A glutamate stands guard at the end of a greasy stripe of leucines and isoleucines on our target, a FliH/SctL family protein from Microbacterium. The binder is a 91-residue minibinder. Every structure and binding outcome here comes from computation, with nothing measured in a lab.

The target: MSSVLDSAFTPLVVPRVGETPIDIRGEADRARTRGYADGFAEGRRIALEQAQLQQAEHEVRTHELLEAFLHERGSALRALATAQTSLEQRVSDLSMLAVERIEELALDLATSIIGTELSDPARSAAHAVRRALAEMPADRWSRVSFSEQDARVIHDEPSLADSLRGVEVTASSVVDPGGAIVEIEHGAVDTRIIQAISRAAAALSGDDEQSAEVIV

The starting binder: DDDDDDDDDDDDWDELISLLREILKYVFKRIFKRSPGKDSPEAIKKFKELEKALDEIDDDDEEAIEAAKKALRIVRRIIGTVIGDDDDDED

Backbone model:
């Protein structure tokens, strides 16, 4: 199926002999046509030149607008980053206040848990002995002091008393339940509960010096 | 090179939550091993107050999170030192 008249119609027109007298008129017509063509070509050249100038001016304006937009965007992004940093600092300040409360509540909770456990005389005495032995083997002890409550339970409980065979066990009013003071040849080991809690509280207070420098 | 979904911020909170769970384990084990009595509600109440205070820390504040983790580690250590950790059965 031919989708197109595939042949271009080109009628063959050939000037006949004897039409030479028209060549003078043809010369005049061609001269007039050349005059119009020259004027049209000049007008077209001027129009193209003006269009190119307008396009160049438009391109410069467009580039200038883009550059101004990018500058304003950069300034806005910097201002937002500064505001974000300031907000983050304020939030951090409030979080550190929460940390201070957390430290206090955590110690209070630890003290409550420990106090509950040590309110049982048998558990208290077992912890006092276990904690003292964990710091130093009993063969290095010359004397150990427990609370009056713990010393009594240790005396009455064979498994605890056997752990301290050969050690002088005394009762002292300065030792809280669950604690001990162990005397050794060149000093003492102090496992009193109040001292352990005091050391934990001091460790919490030392957090302010995190940025200590490392000397290499 | 594909996405490992694991990150980063969740590890800090996971460690904080893990520390809280260890402290709660001490509360439960000591309360359950003793008759539930006059002391049990007070310890649970104090734990809930601590949990509530932790919620006030901004998730993005790494410095505050680290400070809270340090506080809970110190408290876990003192509890474990005094009353023992059930998982540390080493000779």
């Amino acid at each position: 199926m031919s989708s197109v008249l595939d042949s271009a119609f080109t009628p063959l027109v050939v000037p006949r002999v004897g039409e030479t007298p028209i060549d003078i008129r043809g010369e005049a017509d061609r001269a007039r046509t050349r005059g119009y063509a020259d004027g049209f070509a000049e007008g077209r050249r001027i129009a193209l030149e003006q269009a190119q100038l307008q396009q160049a001016e438009h391109e410069v304006r467009t580039h200038e607008l883009l550059e101004a937009f990018l500058h304003e965007r950069g300034s806005a992004l910097r201002a937002l980053a500064t505001a974000q940093t300031s907000l983050e600092q304020r939030v951090s300040d409030l979080s550190m206040l929460a940390v201070e409360r957390i430290e206090e509540l955590a110690l209070d909770l630890a003290t409550s848990i420990i106090g509950t456990e040590l309110s049982d005389p048998a558990r208290s005495a077992a912890h006092a002995v276990r904690r003292a032995l964990a710091e130093m083997p009993a063969d290095r002890w010359s004397r150990v002091s427990f609370s009056e409550q713990d010393a009594r339970v240790i005396h009455d409980e064979p498994s605890l008393a056997d752990s301290l065979r050969g050690v002088e066990v005394t009762a002292s009013s300065v030792v809280d339940p669950g604690g001990a003071i162990v005397e050794i040849e060149h000093g003492a080991v102090d496992t009193r509960i109040i001292q352990a809690i005091s050391r934990a509280a001091a460790a919490l207070s030392g957090d302010d010096e995190q940025s200590a420098e490392v000397i290499v | 090179d594909d996405d490992d979904d694991d990150d980063d911020d969740d590890d800090d909170w996971d460690e904080l939550i893990s520390l809280l769970r260890e402290i709660l384990k001490y509360v439960f084990k000591r309360i359950f091993k003793r008759s539930p009595g006059k002391d049990s509600p007070e310890a649970i109440k104090k734990f809930k107050e601590l949990e509530k205070a932790l919620d006030e820390i901004d998730d993005d504040d790494e410095e505050a999170i680290e400070a809270a983790k340090k506080a809970l580690r110190i408290v876990r250590r003192i509890i474990g030192t005094v009353i023992g950790d059930d998982d540390d059965d080493e000779d």

The binder's second and third helices lie along that stripe, which runs from the target's V99 to I114, while the first helix reaches the glutamate, E117. Each mutant edits the binder and is compared with the best design so far.

## Positions 58 and 70

What does D58→E/K70→M do? It is expected to reduce affinity sharply. In a binder loop, D58 rests on the target's V91, whereas E58 finds no lasting partner. On the third helix, K70 lies against the target's D207, while M70 only grazes L204. Losing a positive charge beside an acid may matter, though either edit could be responsible.

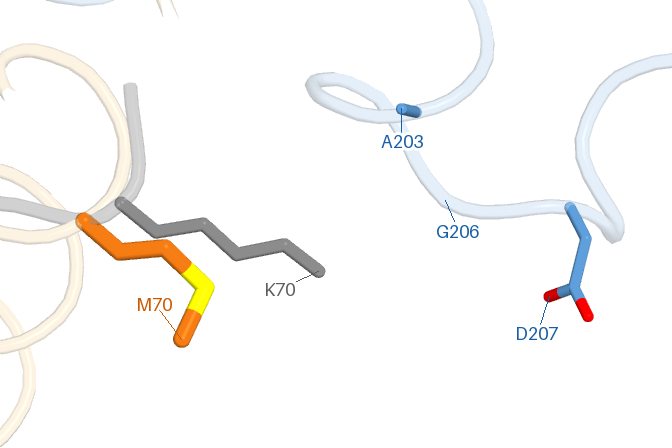
K70→M near the target's A203, G206 and D207, with the old side chain gray, the new one orange and target residues blue. Only one of the repeated predictions is pictured each time, with dashes for its possible hydrogen bonds; some don't hold up in repeat predictions, and the text doesn't count them.

## Positions 57 and 82

How does I57→V/V82→E fare? It comes out behind in the prediction. The shorter loop residue nearly loses the target's I102. On the third helix, V82 sits against the target's I114 and I193; glutamate gains a salt bridge to R131 but gives up I193. The new charge pair may not repay the lost hydrophobic packing.

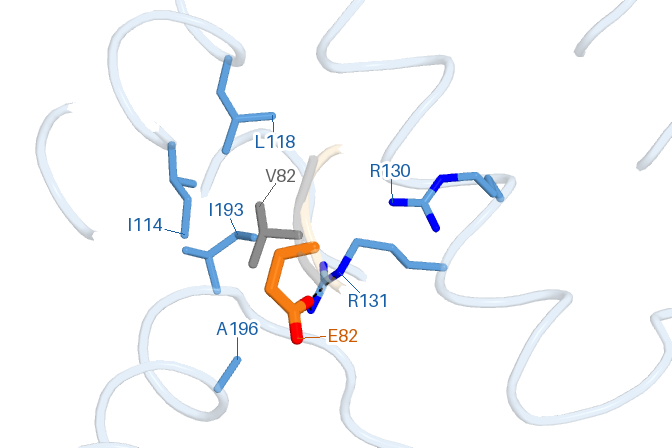
V82→E among the target's I114, R130, R131 and I193.

## Positions 56 and 82

And E56→Q/V82→W? The pair is computed to be unfavorable. Glutamine removes the second helix's salt bridge to the target's R101. Tryptophan reaches farther, to the target's L118 and G178, but the binder's I74, I78 and I79 lose contacts with A203, A196 and A110, respectively. The bulky ring may nudge the third helix out of place.

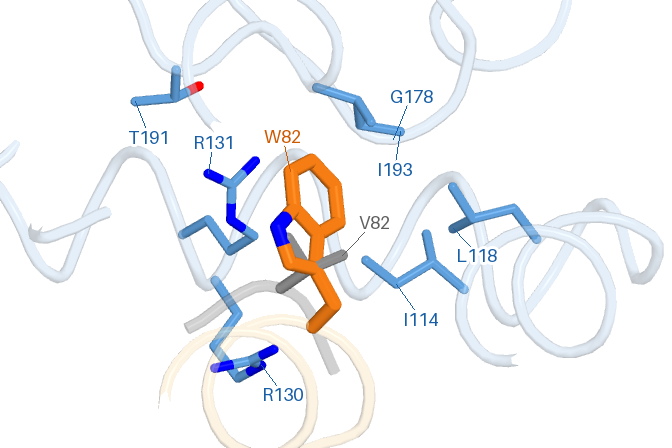
V82→W with the target's I114, L118, G178 and I193.

## Position 46

Does K46→R matter? It is predicted to be harmless, with no real gain. On the second helix, lysine lies against the target's D108, L109 and S112. Arginine forms a salt bridge with D108 but lets go of S112, apparently an even trade.

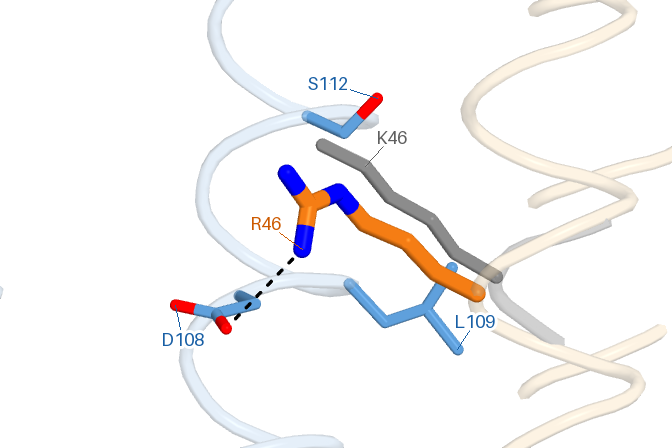
K46→R beside the target's D108, L109 and S112.

## Positions 82 and 83

What about V82→A/I83→F, at the end of the third helix? The mutant falls far behind in the prediction, with no reliable placement on the target. Alanine offers less to the target's I114 and I193, and phenylalanine puts a rigid ring where I83 meets E117. Either could be the trouble.

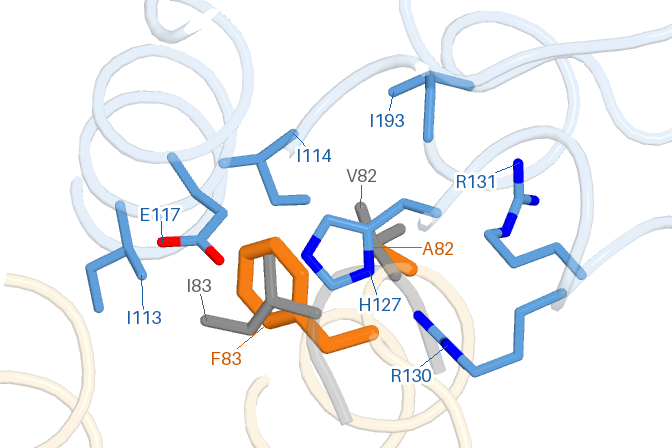
V82→A/I83→F near the target's I113, I114, E117 and I193.

## Positions 53 and 61

What comes of A53→S/D61→V? It is predicted to be very harmful, and the binding mode becomes uncertain. On the second helix, A53 brushes the target's I102 and L105, oily company for a serine hydroxyl. In the following loop, D61 meets the target's S95, and valine cannot offer it a polar side chain.

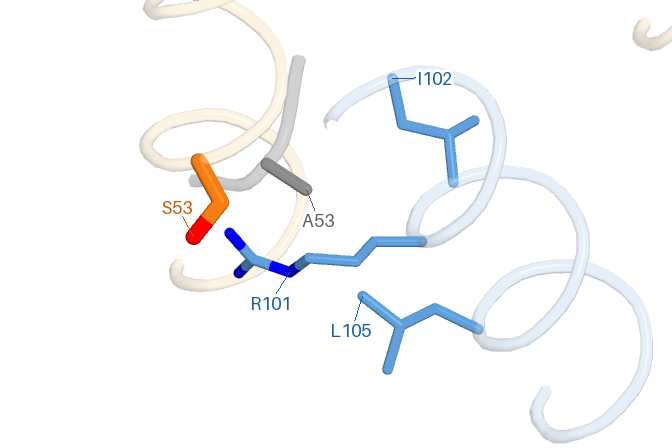
A53→S laid onto the earlier design's pose, by the target's R101, I102 and L105.

## Position 43

How does A43→M play out? It is expected to enhance affinity. This second-helix alanine hardly reaches the target's L109 and S112, whereas methionine settles against I113 and T116. Its long, flexible side chain probably covers hydrophobic surface that alanine leaves open. This becomes the best design so far.

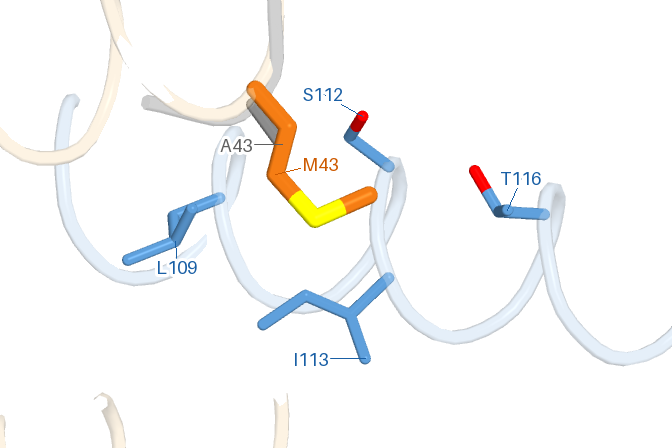
A43→M with the target's L109, S112, I113 and T116.

## Position 61

What happens with D61→F? Predicted affinity drops steeply, and no dependable pose emerges. In the best design so far, D61 hydrogen-bonds to the target's S95. Neither phenylalanine nor the earlier valine can do that, suggesting that this polar contact helps anchor the loop.

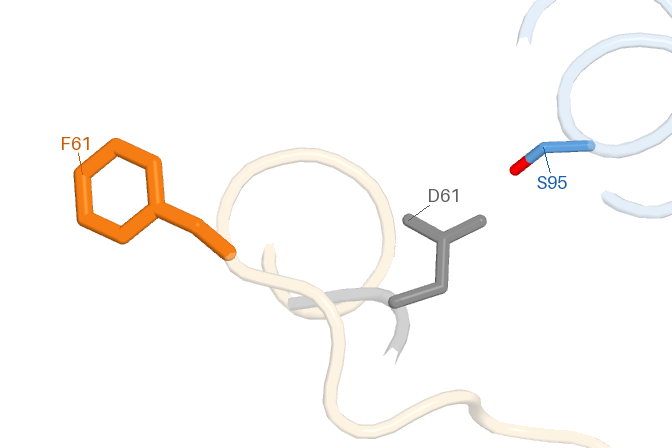
D61→F laid onto the earlier design's pose, beside the target's S95.

## Positions 53 and 71

Where does A53→S/A71→L land? Far behind in the prediction, without a convincing pose. On the third helix, A71 skims the target's E103 and L204, and leucine may crowd that space. A53→S has now appeared in two poorly scoring mutants, but never alone, so its share is unclear.

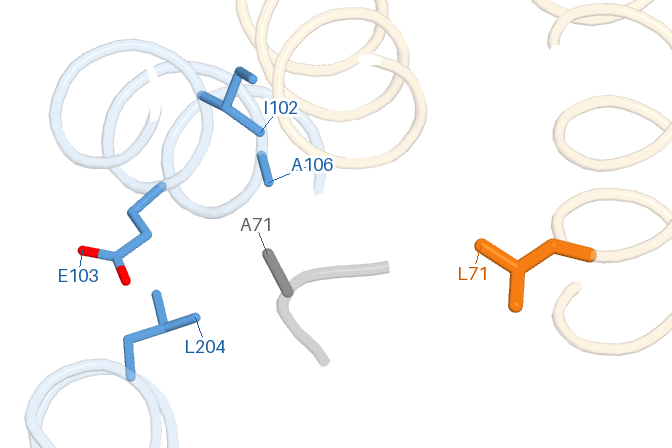
A71→L laid onto the earlier design's pose, near the target's I102, E103, A106 and L204.

## Positions 49 and 64

What is the effect of E49→R/A64→R? It is computed to be strongly unfavorable. Position 49 keeps its contact with the target's L105 despite the reversed charge. On the third helix, A64 only brushes the target's S95 and V99; arginine presses against both and hydrogen-bonds to S95, while the binder's D61 loses that bond. Displacing D61 may be costly, though E49→R could also contribute.

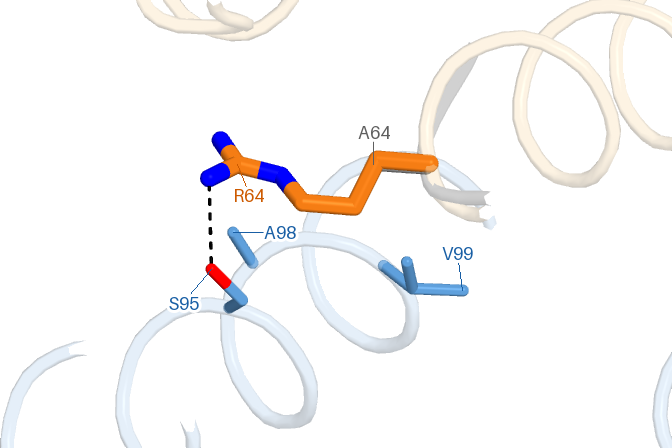
A64→R by the target's S95, A98 and V99.

## Position 64

How about A64→S? Expected affinity is essentially unchanged. Like alanine, serine makes only glancing contact with the target's S95 and V99, so a small side chain seems to fit whether polar or not.

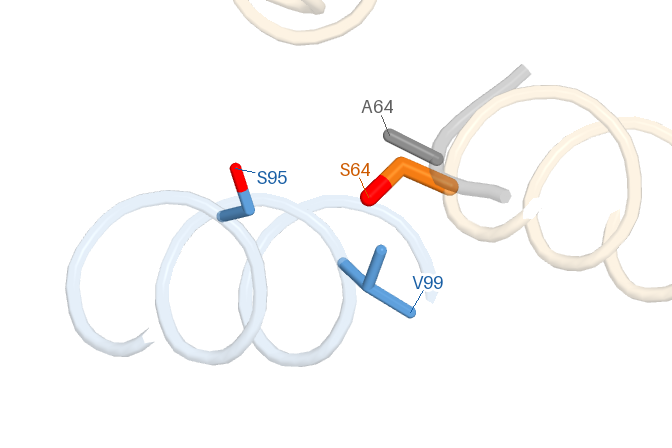
A64→S beside the target's S95 and V99.

## Position 88

Does D88→S make a difference? The prediction calls it a draw. Neither residue in the binder's acidic tail holds a steady contact with the target, which probably explains the indifference.

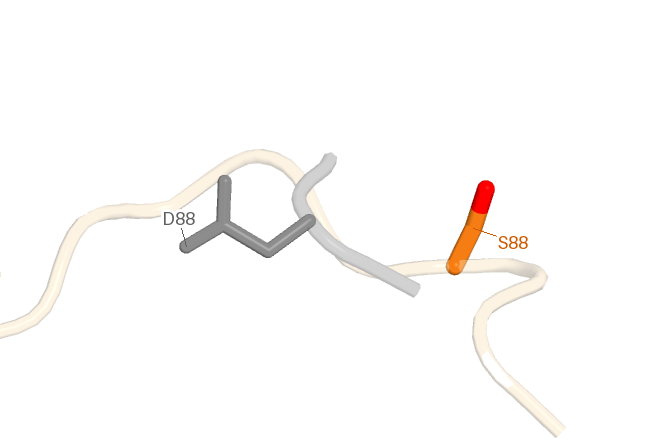
D88→S, with the old binder laid onto the new pose and no target residue near enough to draw.

## Positions 46 and 83

What does K46→G/I83→M bring? It comes out ahead in the prediction. Glycine gives up lysine's salt bridge to the target's D108, which is present after A43→M, and only grazes L109. Methionine keeps the target's E117 and trades I114 and H127 for I113, perhaps fitting the end of the stripe more comfortably. The contacts don't clearly explain the gain, and neither edit is tested alone. Both join M43 in the best design so far.

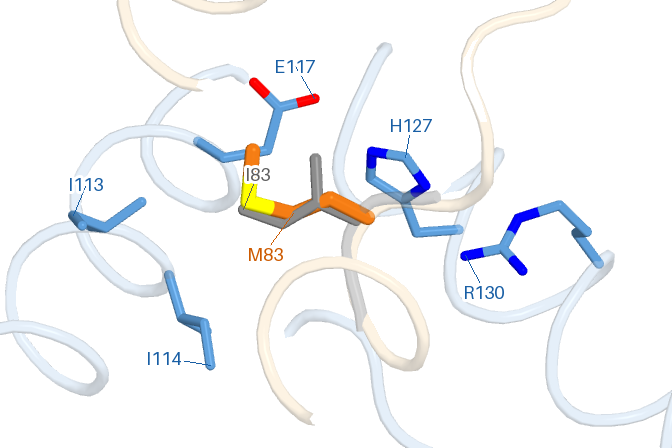
I83→M among the target's I113, I114, E117 and H127.

## Position 78

What changes with I78→L? The swap is predicted to be harmless and is not kept. On the third helix, isoleucine rests on the target's A196 and A200. Leucine adds I114 and I197, yet these extra contacts bring no computed benefit.

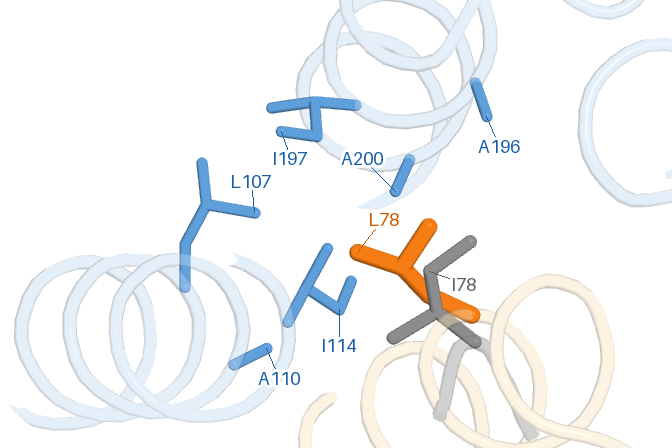
I78→L with the target's I114, A196, I197 and A200.

## Positions 47 and 70

How does F47→Y/K70→F turn out? It is expected to reduce affinity greatly, and the binder shifts position. On the second helix, F47 lies on the target's L109 and I113, but tyrosine has no steady contact. K70's hydrogen bond to the target's A203 backbone disappears, and F70 meets L87, V99 and I102 instead. The hydroxyl may be unwelcome on a greasy patch, or the new ring may favor another seat.

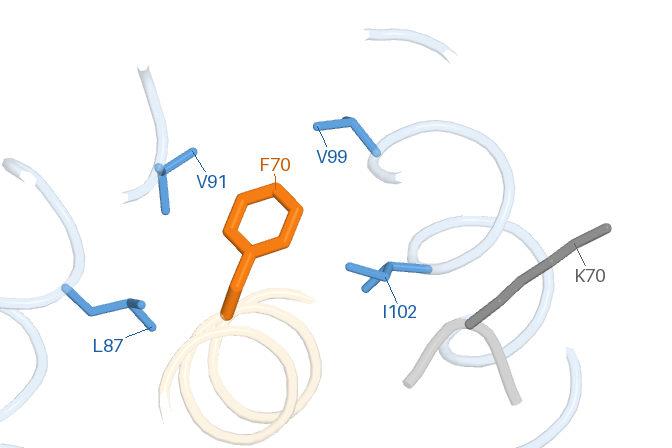
K70→F, with the old binder laid onto the new pose, near the target's L87, V91, V99 and I102.

## Position 82

What does V82→I do? Predicted affinity stays about level, so valine remains. Isoleucine preserves the packing on the target's I114 and I193 and the backbone hydrogen bond to R130. A branched hydrophobic residue of similar size seems to do the same job.

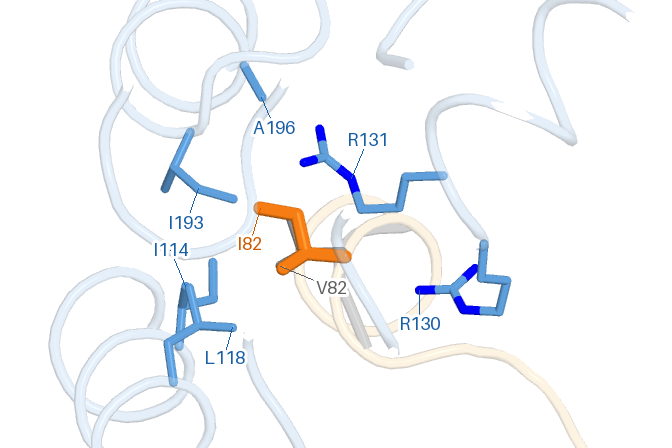
V82→I among the target's I114, R130 and I193.

## What the target wants

The best design overall carries A43→M/K46→G/I83→M and comes out far ahead of the start in the prediction, with a confidently modelled interface.

The final binder: DDDDDDDDDDDDWDELISLLREILKYVFKRIFKRSPGKDSPEMIKGFKELEKALDEIDDDDEEAIEAAKKALRIVRRIIGTVMGDDDDDED

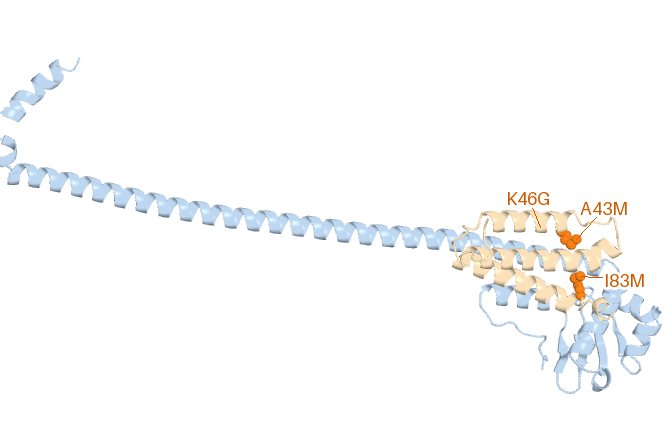
The whole final complex, with the target pale blue, the binder pale orange and side chains that differ from the start as orange spheres.

The predictions favor hydrophobic cover along the target's stripe. The binder's M43, F47, I79 and M83 gather around the target's I113, with M43 the only gain traced to a single edit. The binder's L54 and I57 cover the target's I102, while I74 and I78 lie along its A196-to-L204 stretch. Binder position 78 also accepts leucine, and position 82 suits valine or isoleucine against the target's I114 and I193.

At the edges, the predictions favor keeping polar partners: the binder's D61 for the target's S95, K70 for the A203 backbone, and R30 and R34 for E117. The salt bridge from binder position 46 appears dispensable.

The clearest thing to avoid is an aromatic ring at binder position 61. Evidence from paired edits also argues, less firmly, against large side chains at 64 and 71, hydroxyls at 47 and 53, nonpolar replacements at 70, and a charged, tiny or bulky residue at 82.